Fitting a nanobody to an acidic helical surface

A glutamate sat near the middle of the site, on a helical surface rich in acidic side chains and interspersed with leucines. The target was a coiled coil domain-containing protein from a Gammaproteobacteria bacterium, and the binder was a nanobody.

Target sequence: MSNREKHEDTLQAQLDGWNTELENLKEKAKLAEINLQLEYYTLIDELKLELEQANRKLEVLKGSSDEKWEALKTDIKITWDSVEDLIKSITLP

Starting binder: QVQLQESGGGLVQAGGSLRLSCAASGSVSTRNRWTWYRQAPGKQREWVATMLSSGLALYASSVEGRFTLSRDNAKNTVYLQMNSLKPEDTAVYYCNLNQGGQHYWGQGTQVTVSS

This is the structural model for those sequences.
């Protein structure tokens, strides 16, 4: 497996894990009191939008020429860091 | 295109307060996310706080209860009120605006907390 393929697989695995966290958050929202539900739905909406953007960027990265790949990798890291920061804000004890 | 300008940093004694501002010029969308990060010398960037487009504010555990985000949509400005400052809060504070998948960064503002 090339270094490019390994990097793309790592990003895909992170994205898949974050989609699992989104599903966990949806289940928590169903069980929460009404005022907490509003907070959960806000986080769900923001995370869903971020994950849709992350998925689109990963598809573009995977389909890119080797020439463009390095620049797209740098751009996608910003999005990945942004999603990670959002996830940490939700899941920290 | 958007340009961000941080302000409000400075030198303060431990226990003191500062209020940082991050003002955007240019077109700011209604779907946005404002984030404060900080970076001390020789350390990695650290997430501090995020204001979601809904107005919900989220905080790192190290600052929760001491720092407060607020927003003025008319001025395209977010504020970080920093109370009960500690020497470990010393860093360059950076503002980030995420809209439409694009990230915009300010130049940073230095916060120094003396013991």
């Amino acid at each position: 497996m090339s270094n490019r393929e390994k990097h793309e697989d790592t990003l895909q695995a992170q994205l898949d894990g974050w989609n699992t966290e989104l599903e966990n958050l949806k289940e928590k929202a169903k069980l929460a009191e009404i005022n907490l539900q509003l907070e959960y739905y806000t986080l769900i909406d923001e995370l869903k939008l971020e994950l849709e953007q992350a998925n689109r960027k990963l598809e573009v990265l995977k389909g890119s020429s080797d020439e463009k790949w390095e620049a797209l990798k740098t751009d996608i890291k910003i999005t990945w860091d942004s999603v990670e920061d959002l996830i940490k804000s939700i899941t920290l004890p | 295109q958007v340009q961000l300008q941080e302000s409000g940093g400075g030198l303060v004694q431990a226990g003191g307060s500062l209020r940082l501002s991050c003002a955007a010029s240019g077109s700011v969308s209604t779907r946005n996310r404002w984030t404060w990060y900080r970076q001390a010398p020789g350390k990695q960037r650290e997430w501090v706080a995020t204001m979601l487009s809904s107005g919900l504010a989220l905080y790192a555990s190290s600052v929760e209860g001491r720092f407060t985000l607020s927003r003025d949509n008319a001025k395209n400005t977010v504020y970080l009120q920093m109370n009960s400052l500690k020497p470990e809060d010393t860093a360059v504070y950076y503002c980030n605006l995420n809209q439409g998948g694009q990230h915009y960064w300010g130049q940073g503002t230095q916060v120094t907390v003396s013991s």

Residues are numbered sequentially along each chain, without an antibody numbering scheme. The central glutamate, Glu50 of the target, initially met the binder's Arg33 and Asn98. All structures and outcomes described here were predicted by computation, and none was measured in the laboratory. Each candidate was made from the running best, at first the starting binder.

The first candidate combined W34R in CDR1 with N98L in CDR3. Trp34 had no steady target contact, while Asn98 hydrogen-bonded to target Glu50. With these mutations in place, the binder was predicted to underperform the running best by far. It could not be placed reliably on the target. Leucine cannot supply that side-chain hydrogen bond, and replacing tryptophan with a charged residue may have disturbed the nanobody's fold.

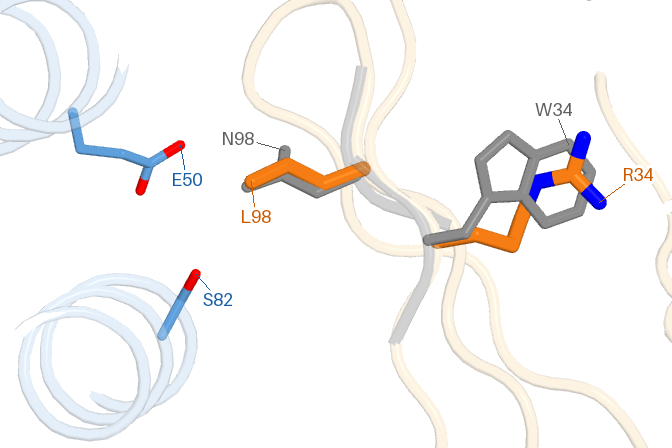
N98L and W34R overlaid on the earlier pose near Glu50 and Ser82, with old side chains gray, new ones orange and target residues blue. In every panel, a dashed line is a polar contact in that particular model; some don't hold up in repeat predictions, and the text doesn't count them.

Next came R33N in CDR1, with L52F and L58V in CDR2. Arg33 formed salt bridges to target Glu46 and Glu50 and a hydrogen bond to Ser82. Leu52 lay against target Glu46, and Leu58 against Leu43 and Ser89. Predicted binding versus the running best was far weaker, and the binding mode was unresolved. Losing a positive charge between acids was a plausible cause, though the leucine replacements could also have contributed.

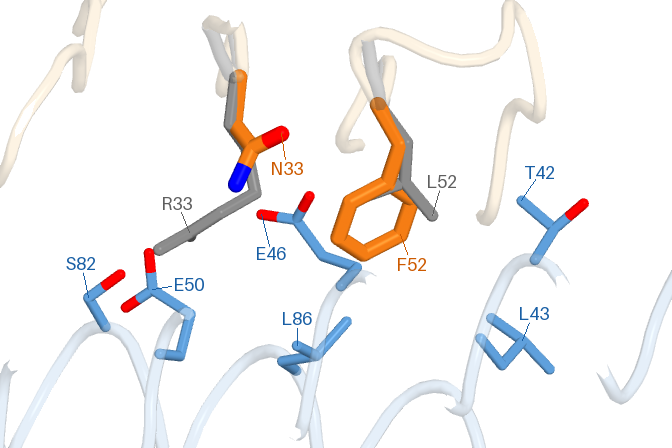
L52F and R33N overlaid on the earlier pose near target Thr42, Leu43, Glu46 and Glu50.

The binder was then altered by G101H and H103W in CDR3, where the Gly101 backbone hydrogen-bonded to target Lys57 and His103 rested on Ile78. Its modelled grip was greatly loosened, and no dependable arrangement emerged. Both side chains grew, so crowding may have displaced the loop.

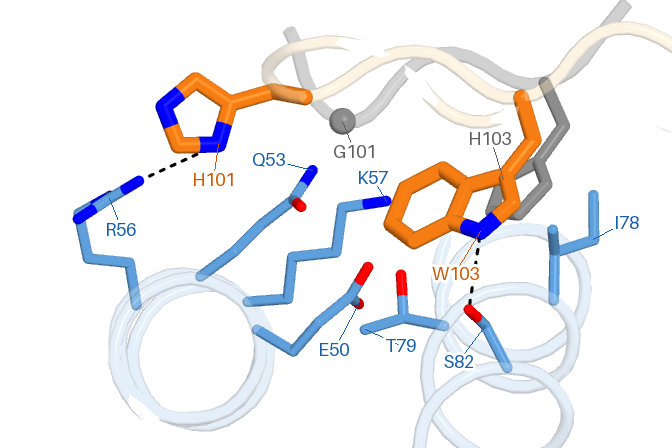
H103W and G101H near target Gln53, Lys57 and Ile78.

The fourth candidate carried L56I and G100L. Leu56 in CDR2 touched target Glu39, Thr42 and Leu43, while Gly100 in CDR3 only grazed Gln53. Against the running best, the pair likely won on predicted binding, and it was carried forward. Ile56 kept Glu39 and Thr42 but left Leu43, and Leu100 still only brushed Gln53. Elsewhere, Leu52 gained contact with target Thr42 and Ser53 hydrogen-bonded to Glu46, while Arg33 lost its packing against Glu50 and Leu58 left Leu43. CDR2 may have settled more favorably, but neither mutation could be credited alone.

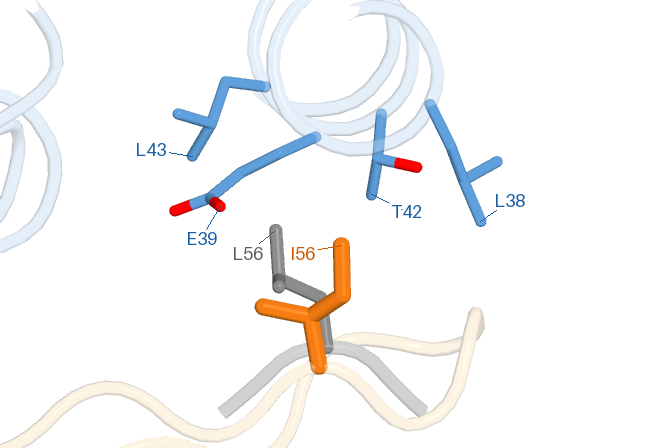
L56I beside target Leu38, Glu39, Thr42 and Leu43.

The next candidate changed CDR3 through N98R, G101E and H103Y. The old residues contacted target Glu50, Lys57 and Ile78, respectively. With all three in place, the binder was predicted to outperform the running best by a wide margin, and it took over that role. Arg98 formed a salt bridge to target Glu50 and a hydrogen bond to Gln53. Glu101 paired with target Arg56 and bonded to Gln53 through its backbone. Tyr103 hydrogen-bonded to target Glu50, Gln53 and Thr79 while lying against Ile78, Thr79 and Ser82. Arg33 also reached target Leu86, although framework Arg45 lost its salt bridge to Asp81. Complementary charges and a ring with a polar tip probably made the exchange worthwhile.

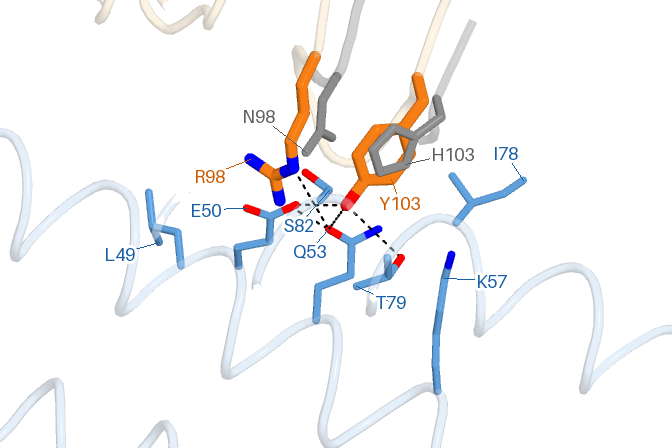
H103Y and N98R among target Glu50, Gln53, Ile78, Thr79 and Ser82.

S54N changed a CDR2 serine that touched and hydrogen-bonded to target Thr42. Predicted binding versus the running best was stronger, and this candidate became the new running best. Asn54 made the same contacts, while the binder's Ser53 lost its bond to target Glu46. The contacts did not explain the gain.

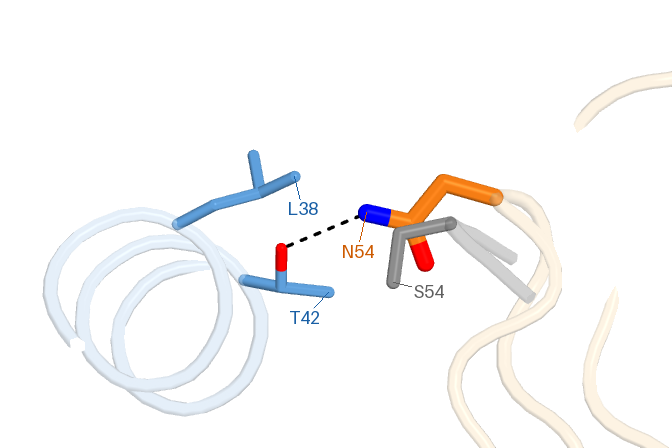
S54N beside target Leu38 and Thr42.

The binder was next altered by R98K and Y103S. Arg98 and Tyr103 both engaged target Glu50 and Gln53, and the tyrosine also covered Ile78, Thr79 and Ser82. The predicted grip was loosened severely, leaving the binder's position uncertain. Lysine retains the charge but lacks arginine's broad hydrogen-bonding head, and serine retains a hydroxyl without the ring's reach. Either difference could have mattered.

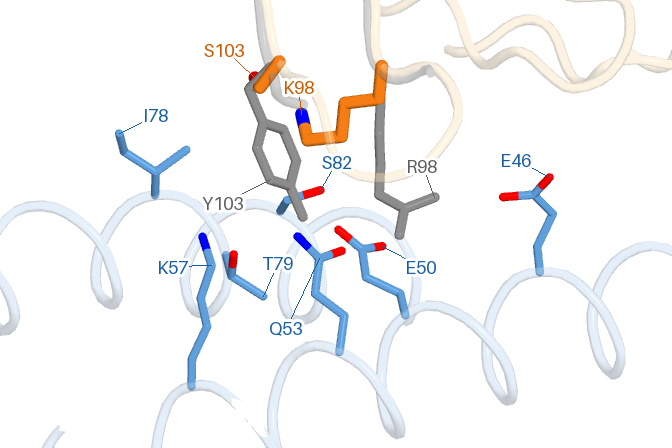
Y103S and R98K overlaid on the earlier pose near target Glu50, Gln53 and Thr79.

Another candidate paired L52G with Y103A. Leu52 by then lay across target Thr42, Leu43 and Glu46, while Tyr103 spanned from Glu50 to Thr79. Against the running best, it likely lost heavily on predicted binding. The model found no convincing complex, perhaps because the truncations left gaps under both CDR2 and CDR3.

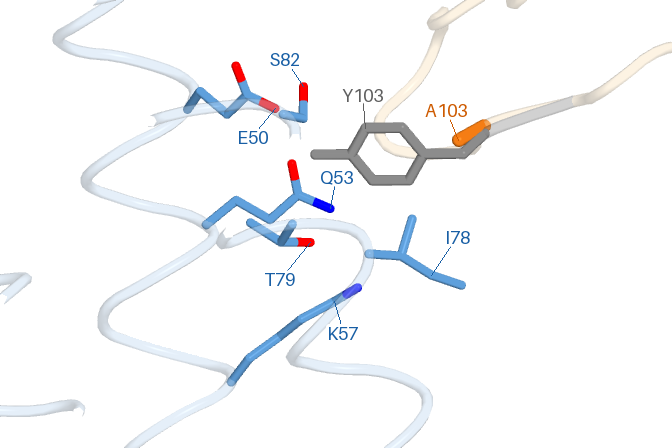
Y103A overlaid on the earlier pose near target Glu50, Gln53, Ile78 and Thr79.

L52I and L58F followed, replacing the leucine over target Thr42, Leu43 and Glu46 and the one against Ser89. With these in place, the binder was expected to fall far short of the running best. Ile52 lost target Leu43, Phe58 reached Glu39 and Leu43 as well as Ser89, and Ile56 lost Thr42. The added contacts did not compensate, suggesting that shape mattered here beyond hydrophobicity alone.

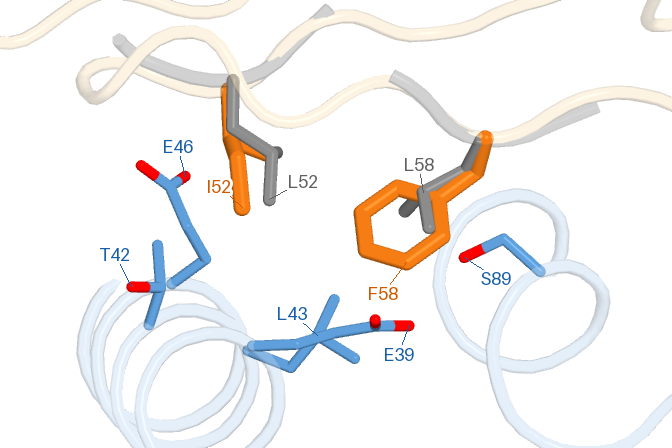
L52I and L58F beside target Glu39, Thr42, Leu43, Glu46 and Ser89.

The tenth candidate combined R33S, N54D and I56L. Arg33 bridged target Glu46 and Glu50, Asn54 bonded to Thr42, and Ile56 touched Leu38, Glu39 and Thr42. Computed binding versus the running best was much weaker, with no trustworthy placement. Removing a positive charge and adding a negative one probably suited this acidic surface poorly.

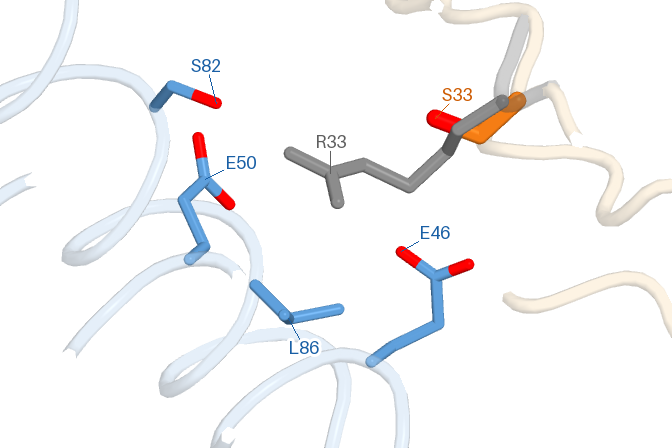
R33S overlaid on the earlier pose near target Glu46, Glu50, Ser82 and Leu86.

The binder was then altered by R31A alone. Arg31 in CDR1 formed a salt bridge to target Asp45 and lay along Leu49. The modelled grip was loosened. Ala31 made no lasting contact, which suggested that arginine contributed through its charged tip, its long aliphatic stem or both.

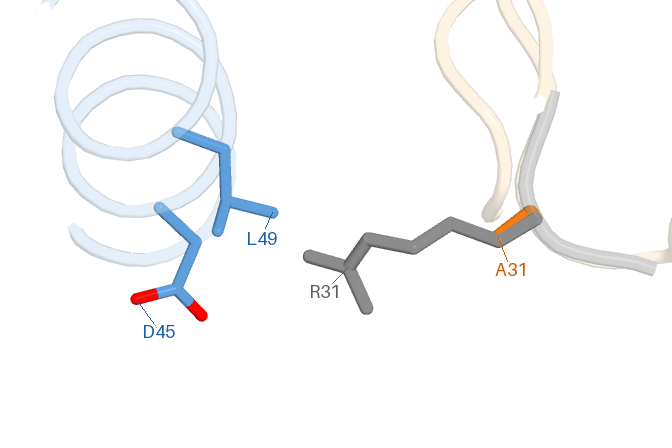
R31A beside target Asp45 and Leu49.

N32Y and E101D came together. Asn32 in CDR1 scarcely met target Glu46, whereas Glu101 engaged Gln53 and Arg56. Against the running best, the pair likely lost by a large margin in predicted binding, and its orientation was undetermined. The shorter aspartate may have struggled to reach Arg56, or the tyrosine may have crowded CDR1.

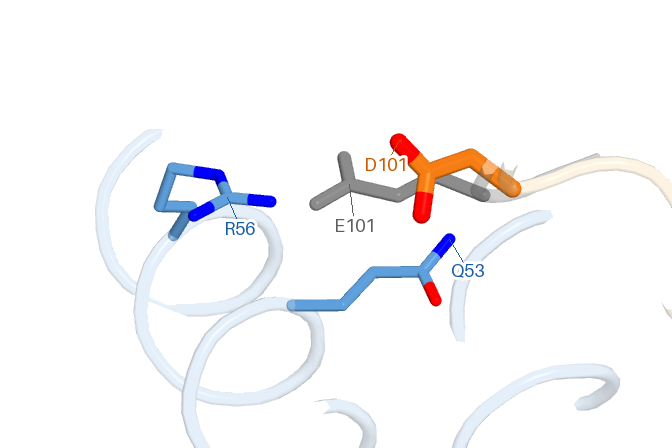
E101D beside target Gln53 and Arg56.

The next candidate joined L52N and N54L with E101D. Leu52 covered target Thr42, Leu43 and Glu46, Asn54 bonded to Thr42, and Glu101 paired with Arg56. With these mutations, the binder was predicted to underperform the running best badly, and no credible complex formed in the model. Exchanging polar and nonpolar roles in CDR2 may have spoiled the fit, but the shortened acid remained another possible cause.

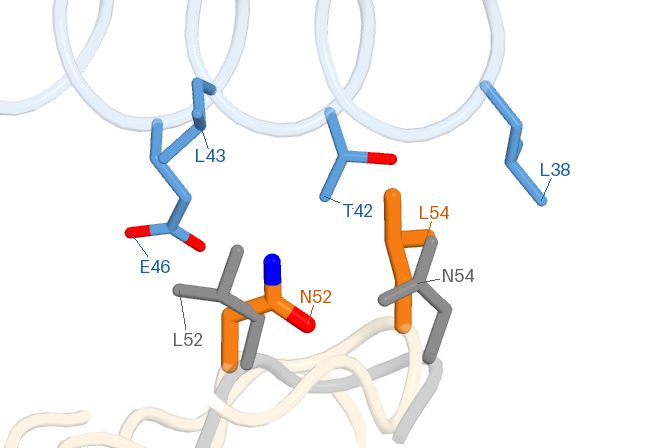
L52N and N54L overlaid on the earlier pose near target Leu38, Thr42, Leu43 and Glu46.

R98M replaced only the arginine that paired with target Glu50 and hydrogen-bonded to Gln53. Predicted binding versus the running best was far weaker. Met98 still lay against Glu50, but the salt bridge and hydrogen bond were gone. Because a long side chain remained, the result pointed to arginine's charged, hydrogen-bonding head as the important feature.

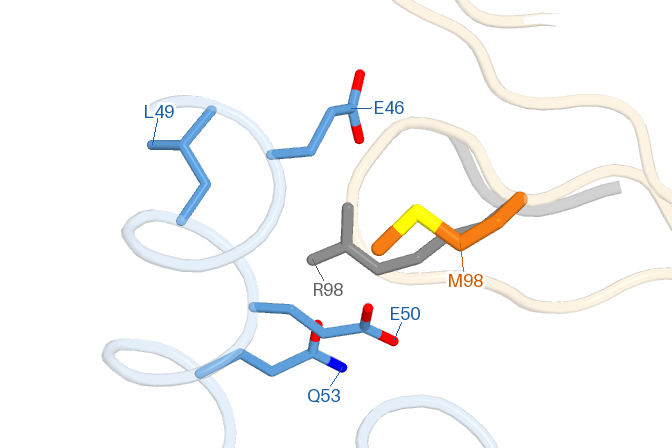
R98M among target Glu46, Leu49, Glu50 and Gln53.

The binder was also altered by I56T and Y103L. Ile56 rested on target Leu38, Glu39 and Thr42, and Tyr103 linked Glu50 and Gln53 with Thr79. Its expected grip was loosened sharply, and its placement became doubtful. Threonine offers less nonpolar surface than isoleucine, and leucine cannot make tyrosine's side-chain hydrogen bonds, so either patch may have suffered.

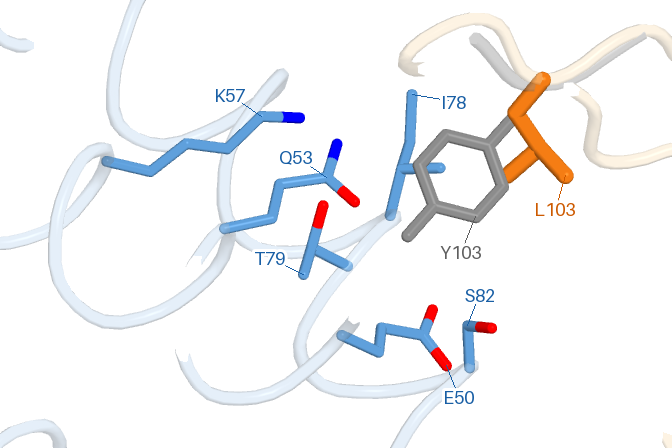
Y103L overlaid on the earlier pose near target Glu50, Gln53, Ile78 and Thr79.

N54S, R98A and E101G replaced residues that engaged target Thr42, Glu50 and Arg56, respectively. Against the running best, this candidate likely lost decisively on predicted binding. The model could not seat it with confidence, plausibly because CDR3 had given up the charges that matched Glu50 and Arg56.

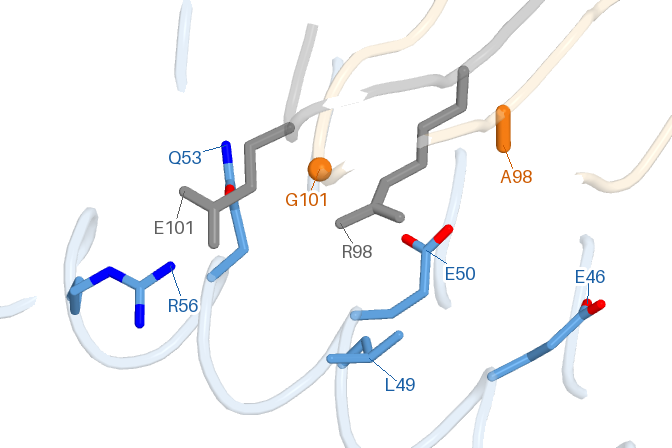
R98A and E101G near target Glu50, Gln53 and Arg56.

The best design overall was the sixth candidate, carrying S54N, L56I, N98R, G100L, G101E and H103Y. It was predicted to bind far better than the starting binder, with a confidently modelled interface.

Final binder: QVQLQESGGGLVQAGGSLRLSCAASGSVSTRNRWTWYRQAPGKQREWVATMLSNGIALYASSVEGRFTLSRDNAKNTVYLQMNSLKPEDTAVYYCNLRQLEQYYWGQGTQVTVSS

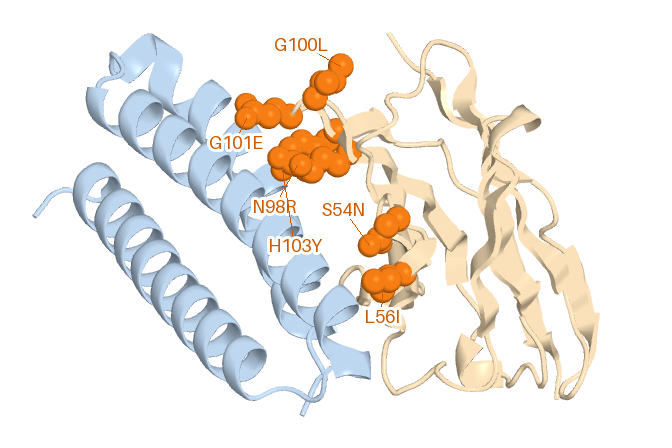
The final complex, with the target pale blue, the binder pale orange and side chains that differ from the start as orange spheres.

For this target, the predictions favored arginines facing the acidic stripe: binder Arg31 at Asp45, Arg33 at Glu46 and Glu50, and Arg98 at Glu50. Single mutations supported the roles of Arg31 and Arg98 most directly. In CDR3, the favored combination also included a long acid at 101 for target Arg56, and a tyrosine at 103 to hydrogen-bond with Glu50, Gln53 and Thr79 while covering Ile78.

In CDR2, the predictions favored aliphatic Leu52 and Ile56 around target Thr42, with a neutral, polar Asn54 bonding to it. Leu58 and framework Tyr37 and Trp47 completed the interface at target Asp85 and Ser89. They argued against removing the arginines' charge and, less certainly because the mutations came in groups, against shortening Glu101, replacing Tyr103 or reshaping the leucines at 52 and 58.